Student: This site sets a charged helix with small greasy patches beside polar strands and an acidic loop. How can one antibody suit them all? The target is an FeS cluster biogenesis domain-containing protein from Eubacterium ventriosum.

Target sequence: MNIVEAKKLLDDAVKNERVVIFRLRNSSGKNLDVSFNGKITQVQVSENNITIYTTNEDDLVSFDYDYINGTNGKDYSKINFNTNDICLTVNIKH

Starting heavy and light variable domains: VH: DVQLQQSGAELVRPGASVKLSCKASGYIFKYDQMHWVKQTPVHGLEWIGAIFPYNGDTAYSQKFKGKATKTADKSSSTAYMELRSLTSEDSAVYYCTIMAPGYSGLEYWGQGTLVTVSS VL: DIVMTQSPKSMSMSVGERVTLSCKASENIGDYVSWYQQKPEQSPKLLIYGASTRHTGVPDRFTGSGSATDFTLTLSSVQAEDLADYYCGQFFKIPGTFGAGTKLELK

A model of the two together, with the target as the first chain:
């Protein structure tokens, strides 16, 4: 999965008003493991950054990543935005 | 139907500022994006930036950071763009336009505002 | 910045001809291309978005195609009212960018 495919999945979730689940964790999952959900309203791509806005007025997730992987499944899609130390996962329920 | 009504033509001197307006009427989705585009014969269409009227967040082309400032007034459904420190390079037609959330096209366009900077 | 390169710069044609306009992106943008028509002294109008989806009210003689970096706009049978400038643009990555345009003229 590359950034083009990731943006497409996220923009489709915006268009279809889907709720997504964010998970932010470090490599071990022991020092940092935060999860929350929300309906996303905008997706901005820039050089090595993804910024995702939610329905709460001032809420956003902005993440600088090194590489992307993930899966596009029937029941849900998973997008991992990775660094060496930290991963942002976005789960999209279909 | 969405209609975008832009302010009238401006004739200004170098070094001045101008504030352009774009009033939206008709049905606008809560999370629509307001975009600004510059057009000149030399450079064609150039994207200036966008504003989210709902929360006031903005994005700018690096070329226009410091030149352009975008604001919005939810109560009047009006977006504004101020251009500062005007030069002859700022002489152009300026459009406001709307992109729907999750889409990739500029769907509705204002009629354009001609700005002429005369020395 | 993503550079959008349009060709040809201008094209002369007769009514009824098939016309193909080219737009190339400097990097992979998937299907994140949109096409605009601008008639003299008018605002641009959206024709195609998502590379191939016609905007409401756009005649079916306009067809968009392509993906990744190479995109085309085809007019299957050009009409007199199709005399205009045509632009491609991308809003995949900030900053959004446009091609320089193609001018469509009558012979």
């Amino acid at each position: 999965m590359n950034i083009v495919e990731a943006k497409k999945l996220l923009d489709d979730a915006v268009k279809n008003e889907r709720v997504v689940i964010f998970r932010l964790r470090n490599s071990s999952g022991k020092n940092l493991d935060v999860s929350f959900n929300g309906k996303i309203t905008q997706v901005q791509v820039s050089e090595n950054n993804i910024t995702i806005y939610t329905t709460n007025e001032d809420d956003l997730v902005s993440f600088d990543y090194d590489y992307i992987n993930g899966t596009n499944g029937k029941d849900y899609s998973k997008i991992n935005f990775n660094t060496n130390d930290i991963c942002l996962t976005v789960n999209i329920k279909h | 139907d969405v209609q975008l009504q832009q302010s009238g033509a401006e004739l200004v001197r170098p070094g001045a500022s101008v504030k352009l307006s774009c009033k939206a009427s008709g049905y606008i989705f809560k999370y629509d994006q307001m975009h600004w585009v510059k057009q000149t014969p030399v450079h064609g269409l150039e994207w200036i930036g966008a504003i989210f009227p709902y929360n006031g967040d903005t994005a700018y082309s690096q070329k226009f950071k410091g030149k352009a400032t975008k604001t919005a007034d939810k109560s009047s459904s009006t977006a504004y763009m101020e251009l500062r420190s005007l030069t002859s390079e700022d002489s152009a037609v300026y459009y406001c336009t709307i992109m729907a959330p999750g889409y990739s096209g500029l769907e509705y366009w204002g009629q354009g505002t001609l700005v002429t900077v005369s020395s | 910045d993503i550079v959008m390169t349009q060709s040809p710069k201008s094209m002369s044609m007769s009514v009824g001809e098939r016309v193909t306009l080219s737009c190339k992106a400097s990097e992979n943008i998937g299907d994140y291309v949109s096409w605009y028509q601008q008639k003299p002294e008018q605002s641009p109008k959206l024709l195609i978005y998502g590379a191939s989806t016609r905007h409401t009210g756009v005649p079916d003689r306009f067809t968009g195609s392509g993906s990744a970096t190479d995109f085309t706009l085809t007019l299957s049978s050009v009409q007199a009212e199709d005399l205009a400038d045509y632009y491609c643009g991308q809003f995949f990555k900030i900053p959004g960018t446009f091609g320089a345009g193609t001018k469509l003229e009558l012979k």

Tutor: The light chain meets the helix at target I3, V4, K7, K8 and D11, and a strand at Q44 to S46. The heavy chain mainly covers target T41, Q42, Y53, T55 and E57. Numbering is sequential along each chain. All structures here are modelled, and every binding outcome is predicted from them, not measured.

Student: What does heavy Y54R with light Y32R/K93N/I94L do?

Tutor: It is predicted to bind far worse, with no reliable placement. In the parent, our best design so far, light Y32 lies against target K7 and hydrogen bonds to D11 and the helix backbone. Arginine there may be repelled by target K7 and K8, though any of the edits could contribute.

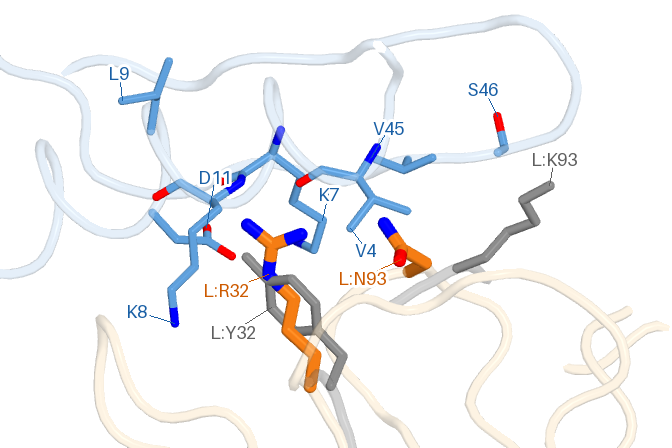
Light Y32R/K93N overlaid on the parent's pose near target K7, K8, V45 and S46, with old side chains gray, new ones orange and target residues blue. In every panel, a dashed line is a polar contact in that particular model; the description keeps to bonds found in a majority of the models.

Student: And heavy F52Y/D57H?

Tutor: Predicted affinity is higher, so this becomes the parent. Heavy Y52 still rests on target Q42, while heavy H57 keeps target Y53 and adds L60. A ring plausibly suits those hydrophobic neighbours better than a carboxylate, but the edits share the credit. Heavy Y54 also gains a hydrogen bond to the target T55 backbone.

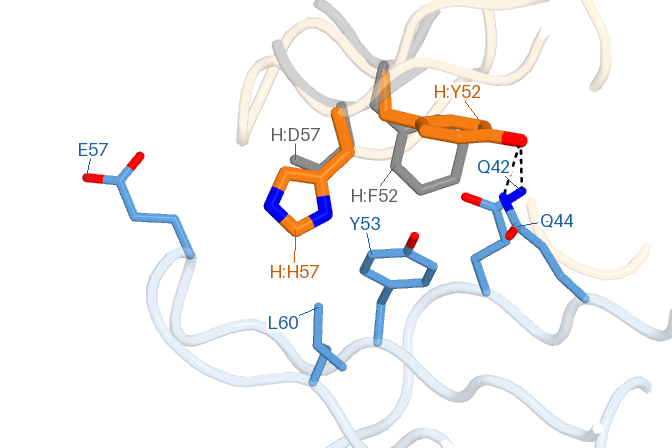
Heavy F52Y/D57H near target Q42, Y53 and L60.

Student: How about heavy G102H with light N28I?

Tutor: The modelled interaction gets weaker. The histidine settles against target K15 and heavy P101 reaches V14, but heavy Y103 loses K15, heavy Y31 loses T55, and light Y32 loses its bond to the K7 backbone. Light 28 only grazes target V4 either way. The gains apparently cost more than they return.

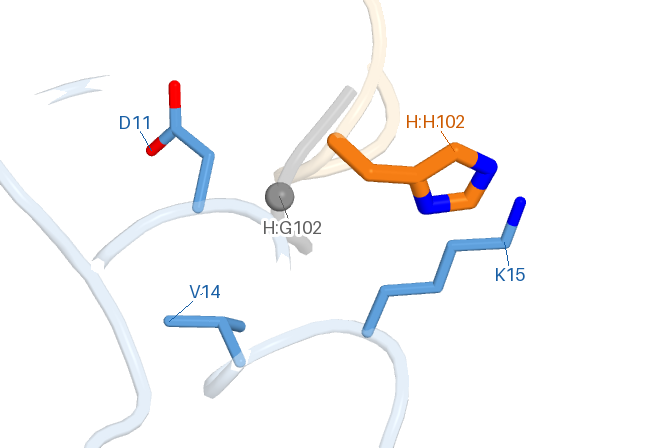
Heavy G102H beside target D11, V14 and K15.

Student: Heavy Y31W/Y52L with light F91Y/F92V?

Tutor: That variant is predicted to bind much worse, and its position is uncertain. It removes the heavy Y52 ring from target Q42 and the light F92 ring from I3, V4 and K7, while enlarging heavy 31 against T41 and T55. Lost aromatic coverage is a plausible cause.

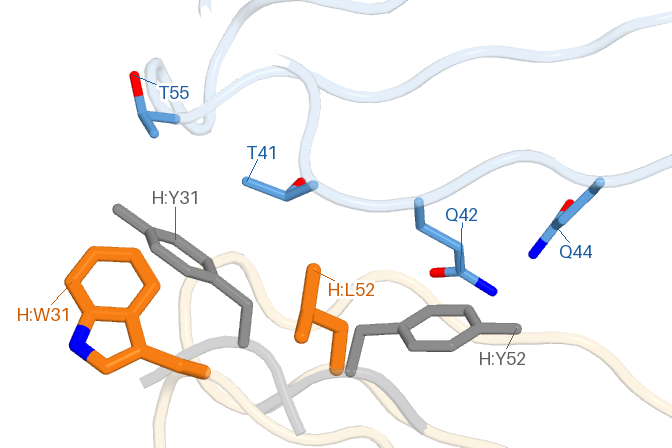
Heavy Y31W/Y52L superimposed on the parent's pose near target T41, Q42 and T55.

Student: What of heavy Y52Q/A59M/G102E with light Y32I?

Tutor: Predicted affinity is far lower, with no dependable pose. Isoleucine cannot supply light Y32's side-chain hydrogen bonds, heavy 52 loses its ring, and glutamate puts a negative charge near target D11. Their effects cannot be separated.

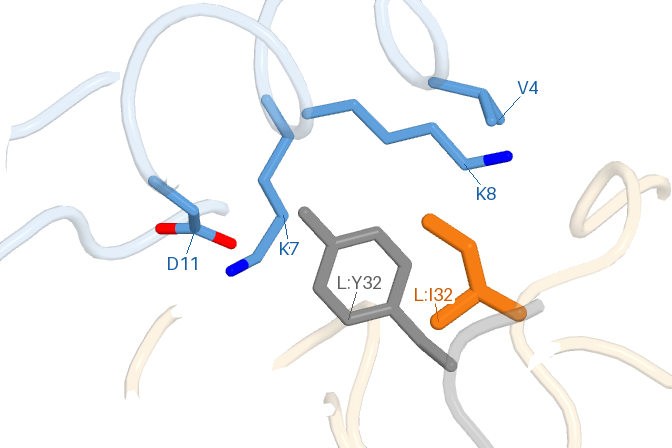
Light Y32I near target K7, K8 and D11.

Student: Heavy Q33D with light G30K?

Tutor: The pair is predicted to be very harmful, and the complex is unresolved. Heavy Q33 lay against target Q42, which a shorter, charged aspartate may suit poorly. Light G30 skimmed target V4, where lysine could crowd the lysine-bearing helix.

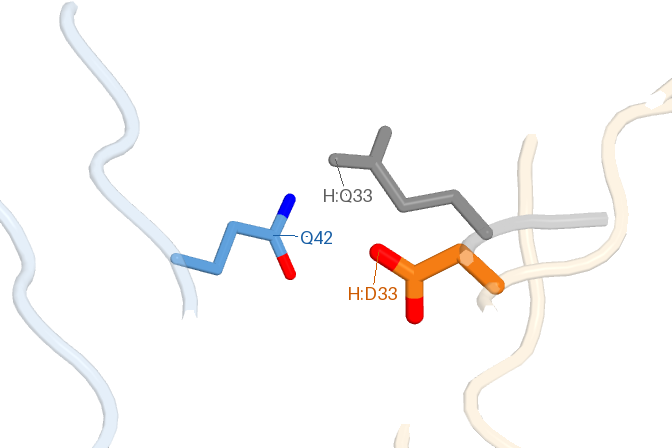
Heavy Q33D laid onto the parent's pose beside target Q42.

Student: And heavy N55D with light Y32R?

Tutor: The modelled interaction gets much weaker, leaving no trustworthy pose. Both edits may bring like charges together: heavy 55 sits against target E57, and light 32 against K7 and K8.

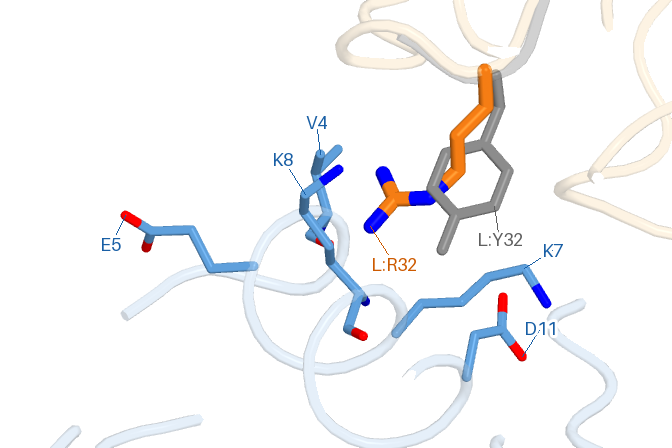
Light Y32R overlaid on the parent's pose near target K7, K8 and D11.

Student: What happens with heavy Y52T/N55K/G102E and light F92Q?

Tutor: It is predicted to bind far worse, with no settled placement. Glutamine is a polar substitute for the light F92 ring over target I3 and V4, and threonine offers target Q42 less surface than heavy Y52 did. Either could matter, as could the added charges.

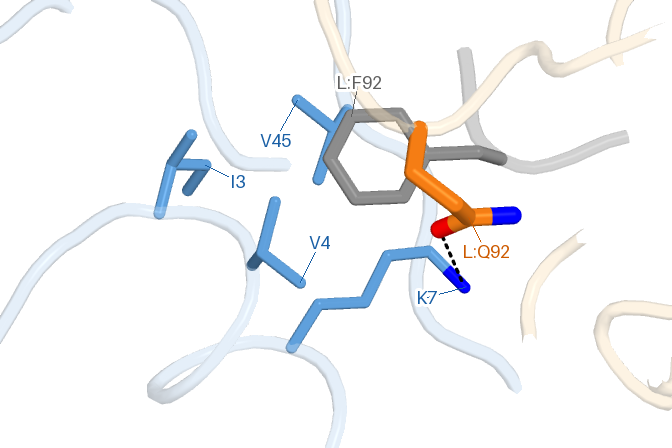
Light F92Q near target I3, V4 and K7.

Student: Heavy Q33Y/Y54N/N55I/G102R?

Tutor: Predicted affinity is much lower. Heavy Y33 gains hydrogen bonds to target Q44 and Y53, and heavy Y103 moves from K15 to V14, T41 and Q42. But heavy 54 and 55 abandon target T55 and E57 for D58, heavy Y31 loses T41, and heavy Y52 loses Q42. New hydrogen bonds seem not to repay the disturbed fit.

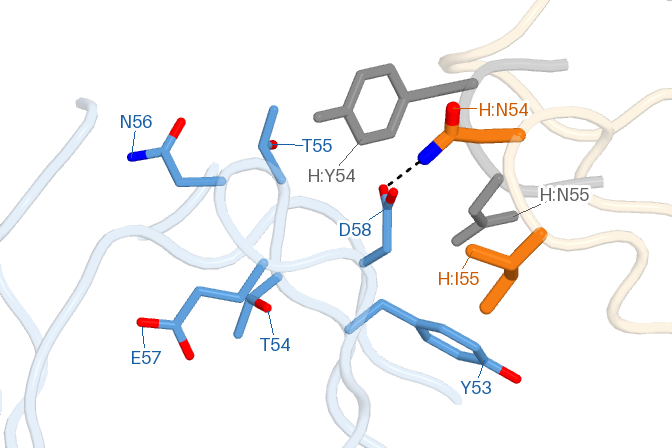
Heavy Y54N/N55I beside target T55, E57 and D58.

Student: How does heavy G102A with light K93E fare?

Tutor: It is predicted to be strongly harmful, and no pose is convincing. In the parent, light K93 lies along target V45 and S46 and forms a salt bridge with E47. Reversing that charge is the likelier culprit, though the alanine is not tested alone.

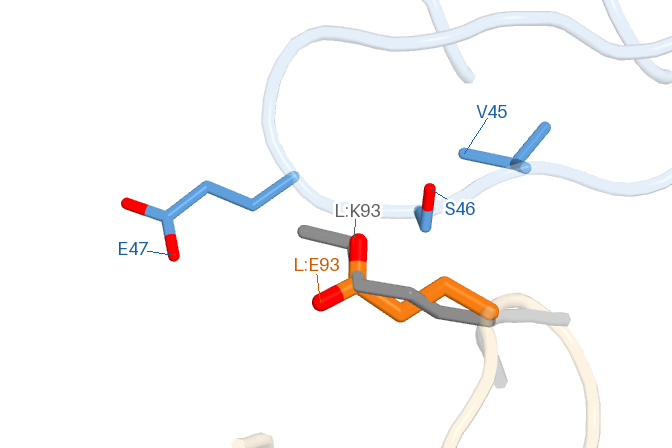
Light K93E near target V45, S46 and E47.

Student: Light N28V/G30I?

Tutor: The modelled interaction gets far weaker, with no reliable pose. Both original residues only brush target V4, so their contacts explain little. Branched side chains may distort the loop carrying light D31 and Y32.

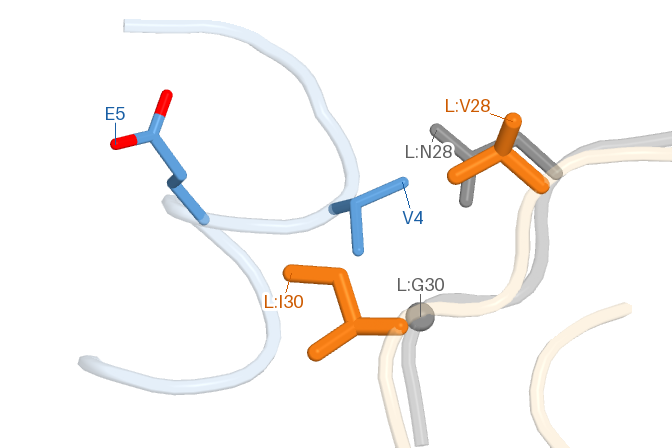
Light N28V/G30I near target V4 and E5.

Student: And heavy Y52W/Y103S?

Tutor: Together they are predicted to be harmless, leaving things about the same, and the parent stays. Tryptophan makes only slight contact with target Q42, and serine gives up K15. Heavy Y103 therefore looks dispensable, unless the edits offset each other.

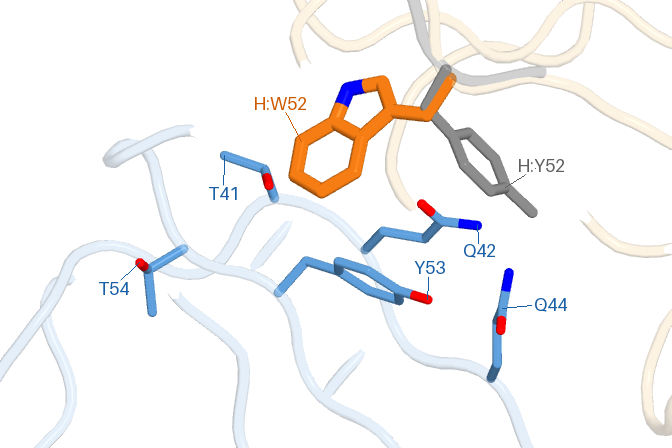
Heavy Y52W near target T41, Q42 and Y53.

Student: What about light K93Y/I94F?

Tutor: Predicted affinity is far lower. Light F94 keeps target Q44 and the backbone hydrogen bond with V45. Light Y93 still covers V45 and S46 but cannot form the E47 salt bridge, and light Y32 loses its bond to the K8 backbone. The missing charge is a reasonable suspect.

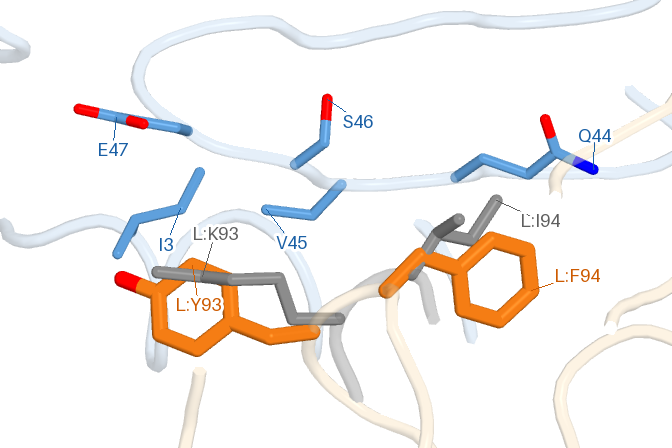
Light K93Y/I94F along target Q44 to E47.

Student: Heavy M99Q with light I94L?

Tutor: This variant is predicted to bind better and becomes the parent. Light L94 keeps isoleucine's contacts with target Q44 and V45. Heavy Q99 just reaches target Q42, where methionine had no stable contact, and heavy Y31 gains a backbone hydrogen bond to Q42 as heavy Q33 lets go. That rearrangement may help, but neither edit is isolated.

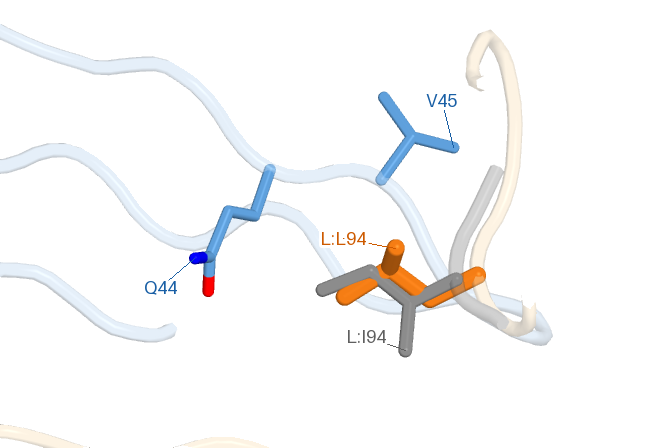
Light I94L beside target Q44 and V45.

Student: Heavy Y54F/G102S/Y103N with light L94F?

Tutor: The modelled interaction gets stronger, and all these edits carry forward. Heavy F54 gives up the hydrogen bond to the target T55 backbone but lies across T55, N56 and E57, suggesting the ring matters more than the hydroxyl. Heavy S102 grazes target K15, and heavy N103 has no lasting contact. Light F94 preserves the strand contacts, which points toward K93Y as the trouble in light K93Y/I94F.

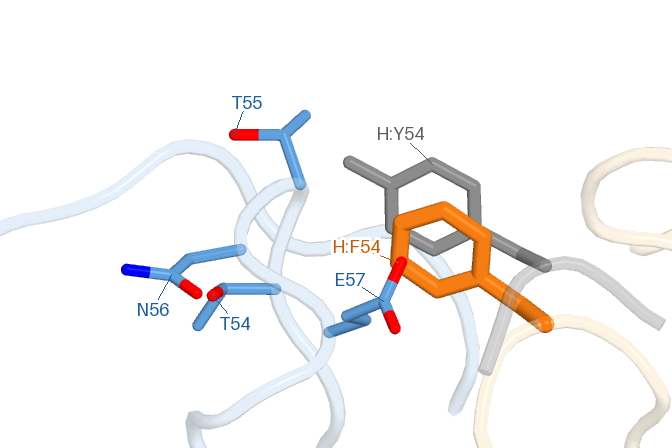
Heavy Y54F against target T55, N56 and E57.

Student: And light G30K/Y32S?

Tutor: The pair is predicted to be very harmful, with the pose left uncertain. Serine is probably too short to cover target K7 and K8 and reach D11 as light Y32 does, while lysine adds bulk and charge near target V4.

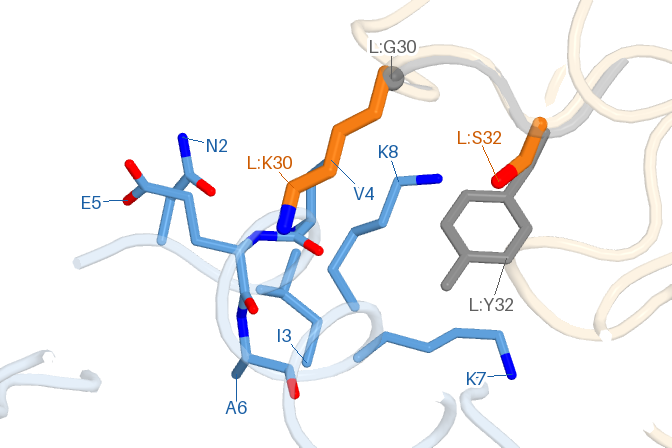
Light G30K/Y32S superimposed on the parent's pose near target V4, K7 and K8.

Student: Heavy N55K with light N28I?

Tutor: It is predicted to bind worse. Heavy K55 keeps target Y53 and E57, adding a salt bridge with D59 and hydrogen bonds to the N56 and D59 backbones. Light I28 remains marginal at target V4. The contacts do not explain the decline, although light N28I also appeared in an earlier weaker variant.

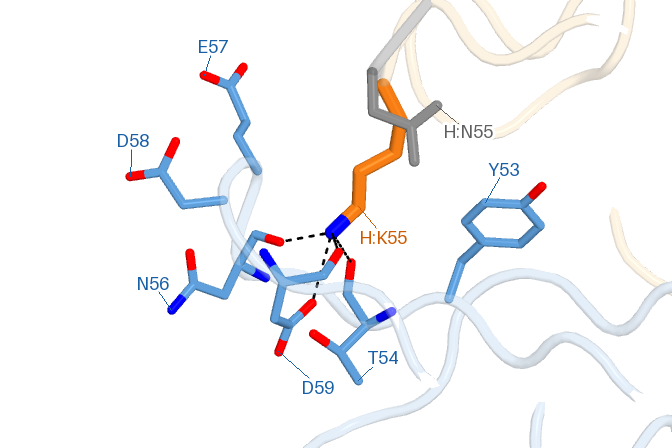
Heavy N55K near target N56, E57 and D59.

Student: Which design comes out best overall?

Tutor: The one carrying heavy F52Y/Y54F/D57H/M99Q/G102S/Y103N and light I94F. It is predicted to bind far better than the start, with a confidently modelled interface.

Its sequences are: VH: DVQLQQSGAELVRPGASVKLSCKASGYIFKYDQMHWVKQTPVHGLEWIGAIYPFNGHTAYSQKFKGKATKTADKSSSTAYMELRSLTSEDSAVYYCTIQAPSNSGLEYWGQGTLVTVSS VL: DIVMTQSPKSMSMSVGERVTLSCKASENIGDYVSWYQQKPEQSPKLLIYGASTRHTGVPDRFTGSGSATDFTLTLSSVQAEDLADYYCGQFFKFPGTFGAGTKLELK

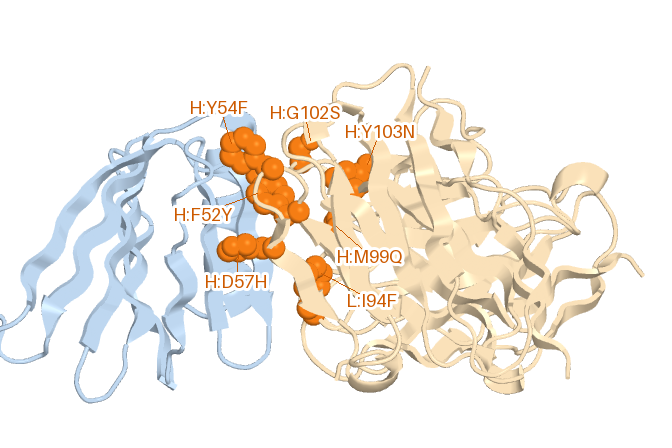
The whole final complex, with the target pale blue, the binder pale orange and side chains that differ from the start as orange spheres.

Student: So what does this target want from a binder?

Tutor: With the caution that edits always came in groups, the predictions favor aromatic rings supported by well-placed charges. On the helix, that means light F92 over target I3, V4 and K7, light Y32 bonding to D11 and the K8 backbone, and light D31 pairing with K8. On the strand, they favor a positive light K93 near target E47 and a hydrophobic light 94 against Q44, its backbone bonded to V45.

In the heavy chain, they favor Y31 on target T41 and T55, Y52 bonding to T41 and covering Q42 and Y53, F54 across T55 to E57, and H57 against Y53 and L60. Neutral N55 and framework K74 meet target E57, the lysine through a salt bridge. Heavy 103 seems to need no contact.

They disfavor variants that strip the rings from light 32, light 92 or heavy 52, remove the charge at light 93, put branched or bulky residues at light 28 and 30, or bring like charges together.